Student: The target is a cyanovirin-N domain-containing protein from Xylariales, with this sequence: MKLLTIITLQAALSGVSAAPAPNDCLVKQRSKLKSCNGFSVDTGTSNNLAFLHAECLGYDDKGGKWTKVETGIDLNKCLANVDGHLNGRKNGNFKVHCDNVYVALDSASGVVNLTANCVGPLLKRQTSIDLGQFVTVDNGGLVCFGQN

The starting minibinder is: QDRNEVYEQVLRKAFREIRSKGVTNSEEVDKILFKHLKEAGGPGKKEHKEEFEKFKKENPNSPVVKAVKFYRQYFRALKESSQ

The two are predicted to dock like this:
Amino acid sequence: MKLLTIITLQAALSGVSAAPAPNDCLVKQRSKLKSCNGFSVDTGTSNNLAFLHAECLGYDDKGGKWTKVETGIDLNKCLANVDGHLNGRKNGNFKVHCDNVYVALDSASGVVNLTANCVGPLLKRQTSIDLGQFVTVDNGGLVCFGQN
Amino acid sequence: QDRNEVYEQVLRKAFREIRSKGVTNSEEVDKILFKHLKEAGGPGKKEHKEEFEKFKKENPNSPVVKAVKFYRQYFRALKESSQ
């Protein structure tokens, strides 16, 4: 089915909490990532990959409609490890010192938390950050610090 | 038939194959994409390439163009992370 492909129009209608028409502007203003769902991180097995996957609403101006599109961003462009704490930072390359990376959407708050085990001053520690603090959606595309 | 629908169908098939095979090399990605473009439009890959470049320029917000951007970003990340 087309739900698991690059472009899924059904995701916009399947009860995903993609911004409903009446609340689209308000949802985007209060939650930077609420137009998105299906969050996961691909870390690979033998490299420093940390690629965030999601489906986000984008407006197709020539088609005259909102569509859910598959999107993503390399989180190494968005995050750094600072003494065992994740921080939003342009090109911070956090994955070099972190493992066990995962992402979860808290549906009640709309917060998308990235969690990882990162090298601290004495030992590796678990740390989390709200990606919505610095990852935004630009017409269905994920952006951090002017990068995609 | 609408050009958006044709490219959307082609890209959906191509990316499904890429994902199911676990392809990580950008050259192999391009070969799979080209294969599907050729199958959908017949023999003229040059005509499809030129037409697709024009389509991207004229339709930067279409779901098709966004999908291509996504896969280019993904494969660039894979390549950079393998060092």

Tutor: Every structure and binding outcome here comes from computation rather than experiment.

Student: The first mutant has methionine in place of the binder's Ala67, a helix 4 residue with no lasting target contact. Does it enhance binding?

Tutor: Yes, it enhances predicted binding and becomes the current lead. Met67 makes no lasting contact either, so the contacts leave the gain unexplained.

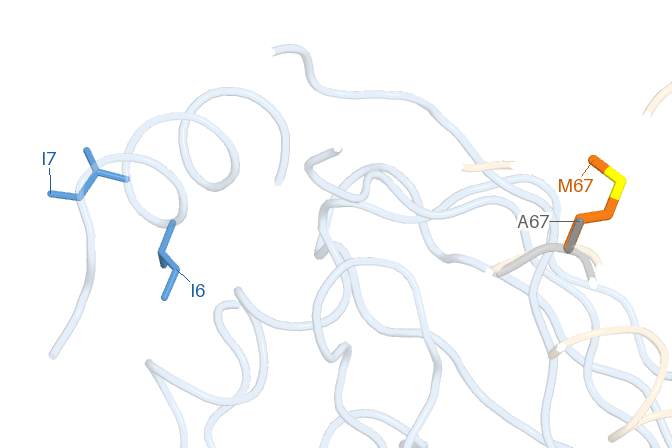
Methionine (orange) in place of the binder's Ala67 (gray), with target residues Ile6 and Ile7 (blue). Only one of the repeated predictions is pictured each time, with dashes for its possible hydrogen bonds; the text goes by what most predictions agree on, which may be fewer bonds.

Student: Next is arginine in place of Glu8, in helix 1, also without a steady partner. Is binding diminished?

Tutor: No; predicted binding is enhanced, and this becomes the current lead. Arg8 finds no steady partner, but the binder shifts, and its Arg16 forms a salt bridge with target Glu70. Shedding a negative charge may suit a surface bearing Asp60 and Glu70.

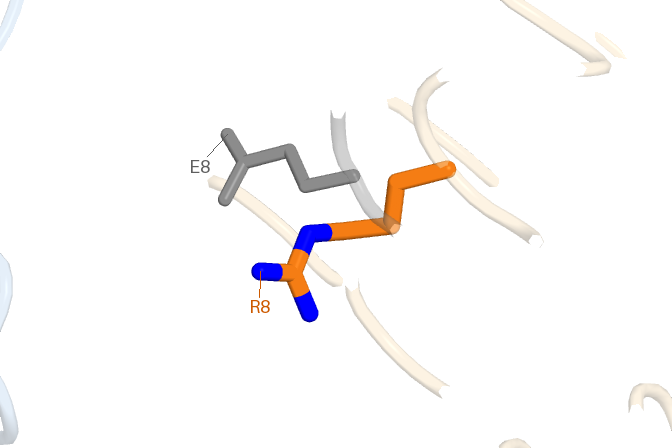
Arginine in place of Glu8, with the old binder overlaid on the new pose and no target residue close enough to draw.

Student: Phe15, in helix 1, rests against target His53 and Glu70. Is the effect of tryptophan there positive, negative or null?

Tutor: Strongly negative, by prediction, so Phe15 stays. Trp15 keeps those contacts and adds a hydrogen bond to Glu70, which makes the drop hard to explain.

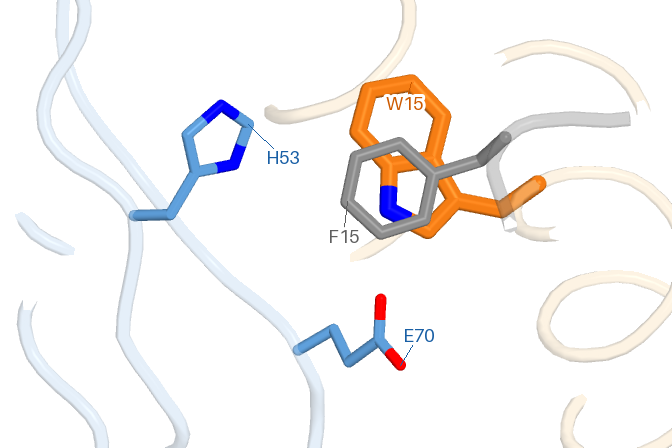
Tryptophan in place of Phe15, with target His53 and Glu70.

Student: Phe70, in helix 4, lies on target Phe51, His53, Thr71 and Gly72. Methionine in its place: keep or toss?

Tutor: Toss; predicted binding worsens. Met70 covers much the same patch, trading His53 for Glu70, but the binder's Phe15 and Arg19 also leave His53. Packing around that ring probably loosens.

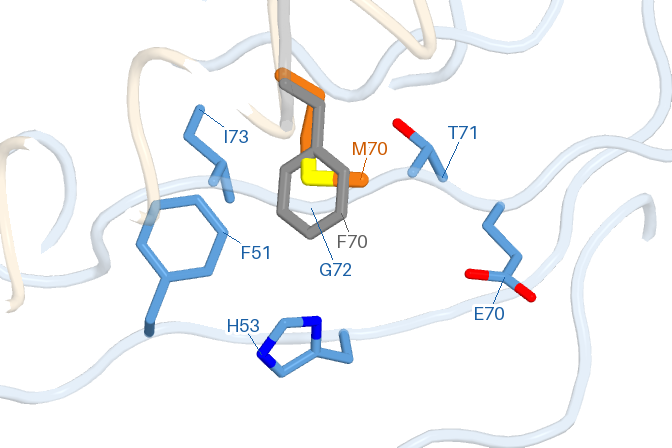
Methionine in place of Phe70, with target Phe51, His53 and Glu70 to Ile73.

Student: Consider glutamate in place of Asp2, a loop residue without target contacts, plus serine in place of Lys66. That helix 4 lysine touches target Gly141 and holds Asp138 by a salt bridge and a backbone hydrogen bond. Does the pair enhance binding?

Tutor: No, it sharply reduces predicted binding and is dropped. Glu2 has no partner, Ser66 only meets target Val69, and the pose moves. Losing the link to Asp138 is the likely cause, though neither replacement is tested alone.

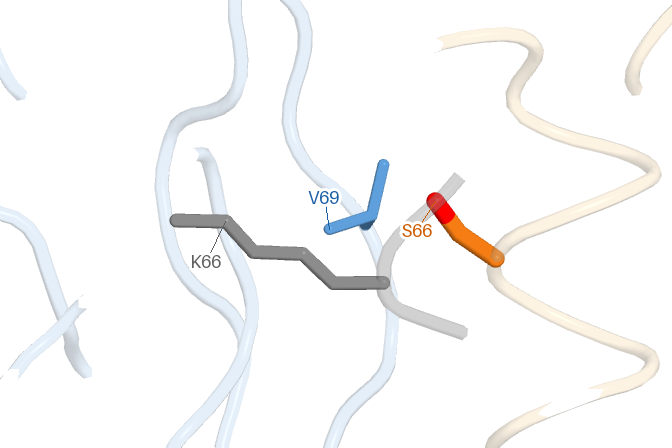
Serine in place of Lys66, with target Val69 and the old binder overlaid on the new pose.

Student: In helix 4, Met67 now touches target Val69 and Glu70, Phe70 covers the Phe51 patch, Gln73 grazes Phe51, Lys77 and Asn148, and Tyr74 contacts Phe51 and His53 while hydrogen bonding to Asp42. With tryptophan, methionine, tyrosine and phenylalanine in their respective places, is binding diminished?

Tutor: Yes, greatly diminished in the prediction, and all are discarded. The binder cannot be placed reliably, so there are no new contacts to interpret. Reshaping so much of the central face may spoil its fit.

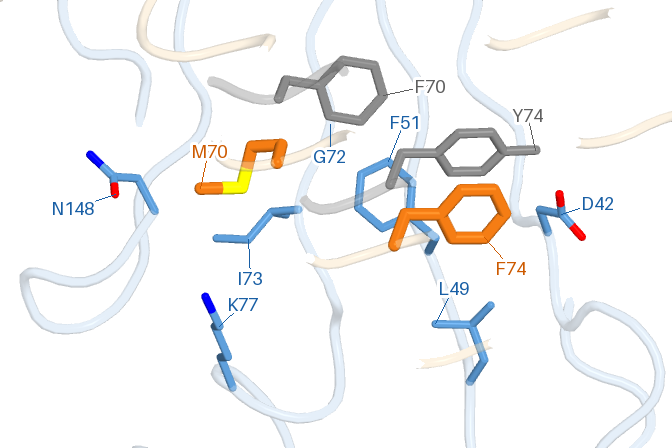
Methionine in place of Phe70 and phenylalanine in place of Tyr74, with target residues including Asp42, Leu49 and Phe51.

Student: Tyr71, in helix 4, leans on target Glu70 and hydrogen bonds to it. Is leucine in its place positive, negative or null?

Tutor: Negative for predicted affinity, so Tyr71 stays. Leu71 loses the contact, and the binder shifts. Leucine cannot supply that hydrogen bond, which probably matters in this pose.

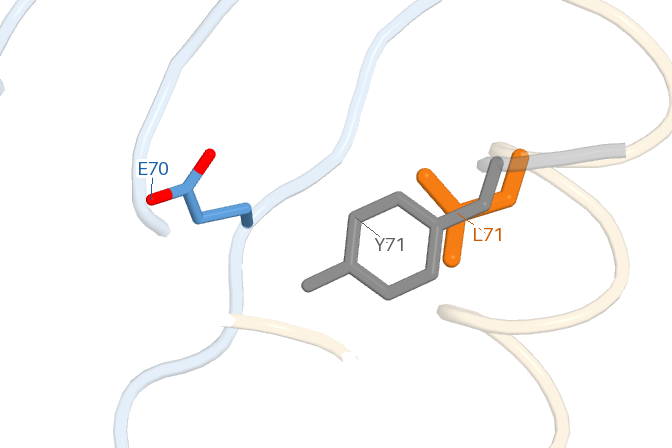
Leucine in place of Tyr71, with target Glu70.

Student: Take alanine in place of Thr24, a loop residue brushing target Thr45, and arginine in place of Pro63, which nestles against target Gly58, Tyr59, Asp60, Thr67, Val69 and Asn139 from helix 4. Keep or toss?

Tutor: Toss; predicted binding worsens greatly. Ala24 loses contact. Arg63 hydrogen bonds to the backbone of target Lys68 but leaves Gly58, Tyr59 and Asn139, and the shifted binder loses its Lys66 links to Asp138. Compact proline may fit better, although Ala24 could share the blame.

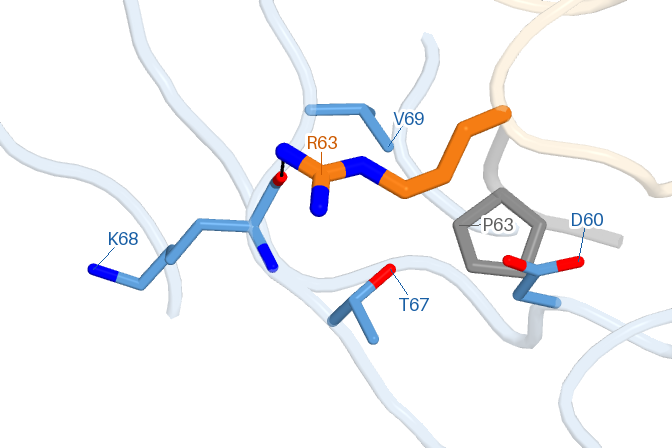
Arginine in place of Pro63, with target Asp60, Thr67, Lys68 and Val69 and the old binder overlaid on the new pose.

Student: Now phenylalanine in place of Asn4, which has no steady contact from helix 1, joins methionine in place of Phe70 on the target's Phe51 patch. Does this enhance binding?

Tutor: Yes, it enhances predicted binding, and both enter the current lead. Phe4 settles against target Asp60 and Thr67, while Met70 again trades His53 for Glu70. The binder's Arg8 now reaches target Val69 and the Lys68 backbone, and Tyr71 lets go of Glu70. Since Met70 alone is unfavorable, Phe4 appears responsible, perhaps by anchoring the start of helix 1.

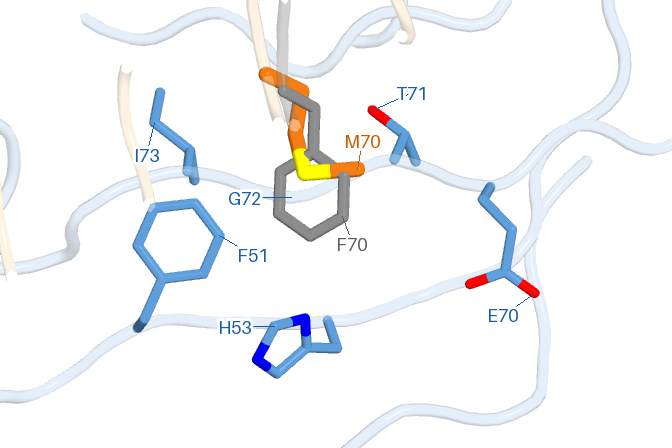
Methionine in place of Phe70, with target Phe51, His53 and Glu70 to Ile73.

Student: The next mutant has tryptophan in place of Phe15, which touches target His53. It also has lysine in place of loop residue Gly22, methionine in place of Tyr71 and alanine in place of Phe75, none of which now holds the target. Is binding diminished?

Tutor: No; predicted binding is enhanced, and this becomes the current lead. Trp15 spans target Phe51, His53 and Glu70, hydrogen bonding to the last. Lys22 skims target Asp42, while Met71 and Ala75 make no steady contact. Tryptophan fared badly earlier, so changed neighbors in helix 4 may now accommodate it, but no single replacement can take the credit.

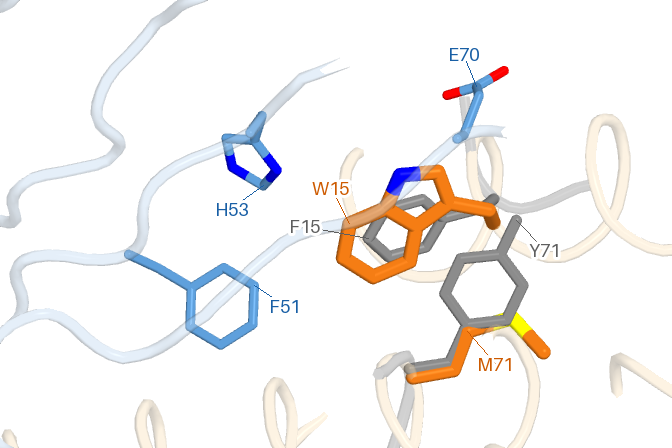
Tryptophan in place of Phe15 and methionine in place of Tyr71, with target Phe51, His53 and Glu70.

Student: Along helix 4, Met67 touches target Glu70, Ala77 meets Phe51 and Asp74, and Leu78 grazes Asn47 and Leu49. Ser81 lies along target Asn47 to Leu49, hydrogen bonding to Asn47 and the Asn48 backbone. Are leucine, threonine, tyrosine and arginine in their respective places positive, negative or null?

Tutor: Strongly negative for predicted affinity, so none is kept. Leu67 retains Glu70, Thr77 loses Phe51, and Tyr78 meets target Gly44 and Leu49. Arg81 gains a salt bridge to Asp74 and hydrogen bonds to target Ser46 and Asn93, but gives up serine's bonds. Larger side chains may crowd this end, despite the new contacts.

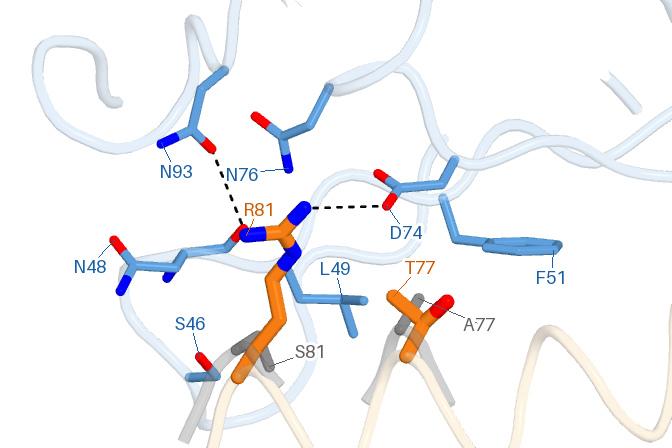
Arginine in place of Ser81 and threonine in place of Ala77, with target residues including Asn48, Leu49, Phe51 and Asp74.

Student: Methionine in place of loop residue Lys45, and lysine in place of Arg72 in helix 4, where neither original holds the target: keep or toss?

Tutor: Either. Predicted binding is essentially unaffected, and the current lead stands. Neither new side chain engages the target, which probably explains the indifference.

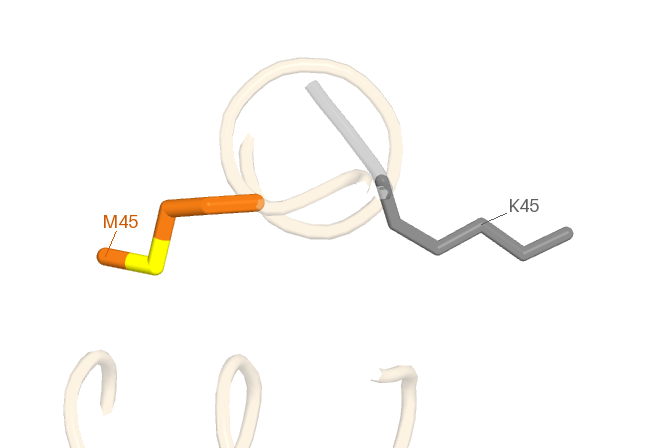
Methionine in place of Lys45, with the old binder overlaid on the new pose and no target residue close enough to draw.

Student: Does tyrosine in place of Trp15, which spans target Phe51, His53 and Glu70, enhance binding?

Tutor: No, predicted binding is about unaltered, so Trp15 stays. Tyr15 touches only His53, but hydrogen bonds to it. An aromatic ring at His53 may be enough.

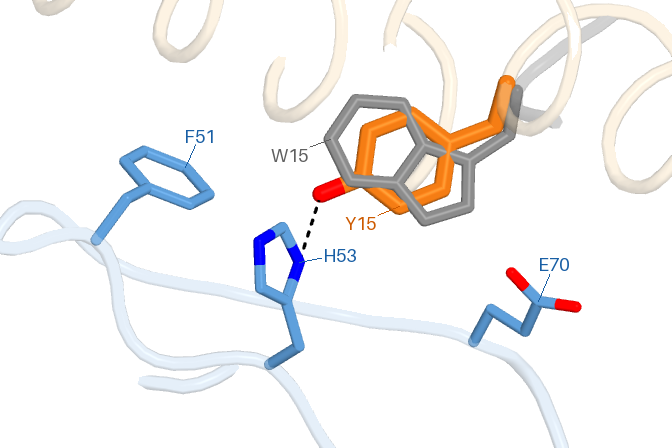
Tyrosine in place of Trp15, with target Phe51, His53 and Glu70.

Student: Arg8 touches target Val69 and hydrogen bonds to the Lys68 backbone. Is binding diminished with glutamine in its place?

Tutor: No, predicted binding is about the same, and Arg8 remains. Gln8 only brushes target Thr67 to Val69, while the binder's Arg12 takes over the backbone bond. Perhaps the earlier gain here owes more to removing glutamate than to adding arginine.

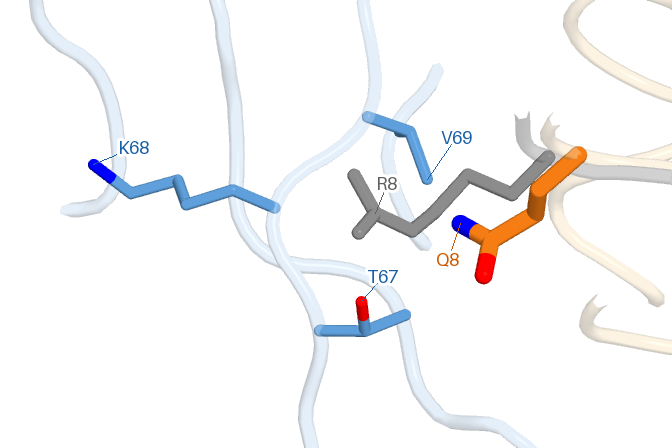
Glutamine in place of Arg8, with target Thr67, Lys68 and Val69.

Student: Try valine in place of Phe4, which rests on target Asp60 and Thr67, with alanine in place of Arg19, which touches target His53 from helix 1. Positive, negative or null?

Tutor: Roughly null, by prediction, so the current lead is unchanged. Val4 meets target Asp60 and Lys62, and Ala19 loses contact. New salt bridges, from binder Asp2 to target Lys65 and binder Lys22 to target Asp42, may compensate.

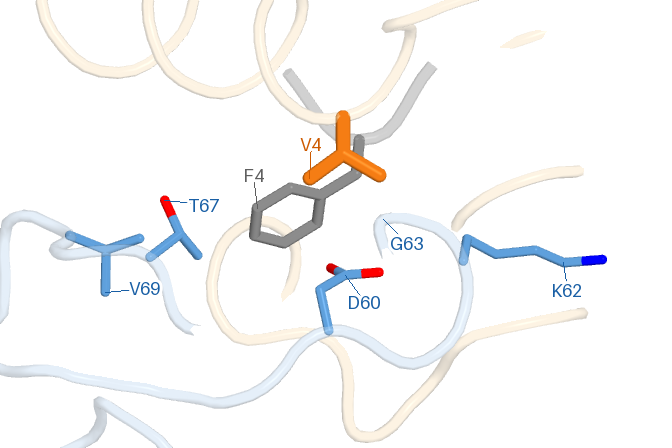
Valine in place of Phe4, with target residues including Asp60, Lys62 and Thr67.

Student: Arg19 touches target His53, loop residue Asn59 skims Lys62, Lys66 grips Asp138 and touches Asn139, and Leu78 grazes Asn47 and Leu49. Asparagine, arginine, threonine and serine in their respective places: keep or toss?

Tutor: Toss; predicted binding worsens. Asn19 hydrogen bonds to target Asp42, Arg59 forms a salt bridge with target Asp60, and Ser78 just brushes Leu49. Thr66 only grazes target Asp138 to Gly141. The lost lysine salt bridge is again a suspect, though not isolated.

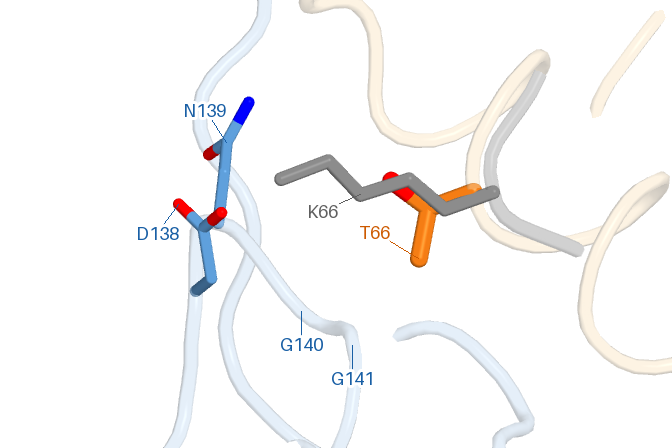
Threonine in place of Lys66, with target Asp138 to Gly141.

Student: Which design comes out best overall?

Tutor: The one carrying Phe4, Arg8, Trp15, Lys22, Met67, Met70, Met71 and Ala75. Its interface is confidently modelled, and its predicted binding is far better than the starting design's: QDRFEVYRQVLRKAWREIRSKKVTNSEEVDKILFKHLKEAGGPGKKEHKEEFEKFKKENPNSPVVKMVKMMRQYARALKESSQ

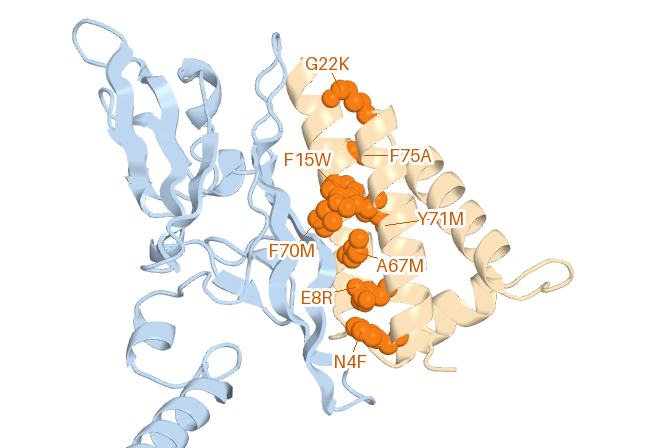
The whole final complex, with the target pale blue, the binder pale orange and side chains that differ from the start as orange spheres.

Student: So what does this target want from a binder?

Tutor: The predictions favor helices 1 and 4 covering the target's Phe51, His53 and Glu70 to Gly72. At that center, the binder uses an aromatic residue at 15, Tyr74, and a large nonpolar residue at 70, with methionine at 67 alongside. The best choices at 15, 70 and 71 depend on the rest of the design.

On one flank, they favor a nonpolar residue at binder position 4 against target Asp60, arginine or glutamine at 8, compact Pro63 beside target Gly58 and Tyr59, and Lys66 reaching target Asp138. On the other, they favor small Ala77 against target Phe51 and Asp74, and Ser81 hydrogen bonding to the target's Asn47 loop.

They argue against glutamate at binder position 8 and against remaking the central face all at once. Shortening Lys66 or enlarging 63, 77 and 81 also looks unfavorable, though that evidence comes only from combined replacements.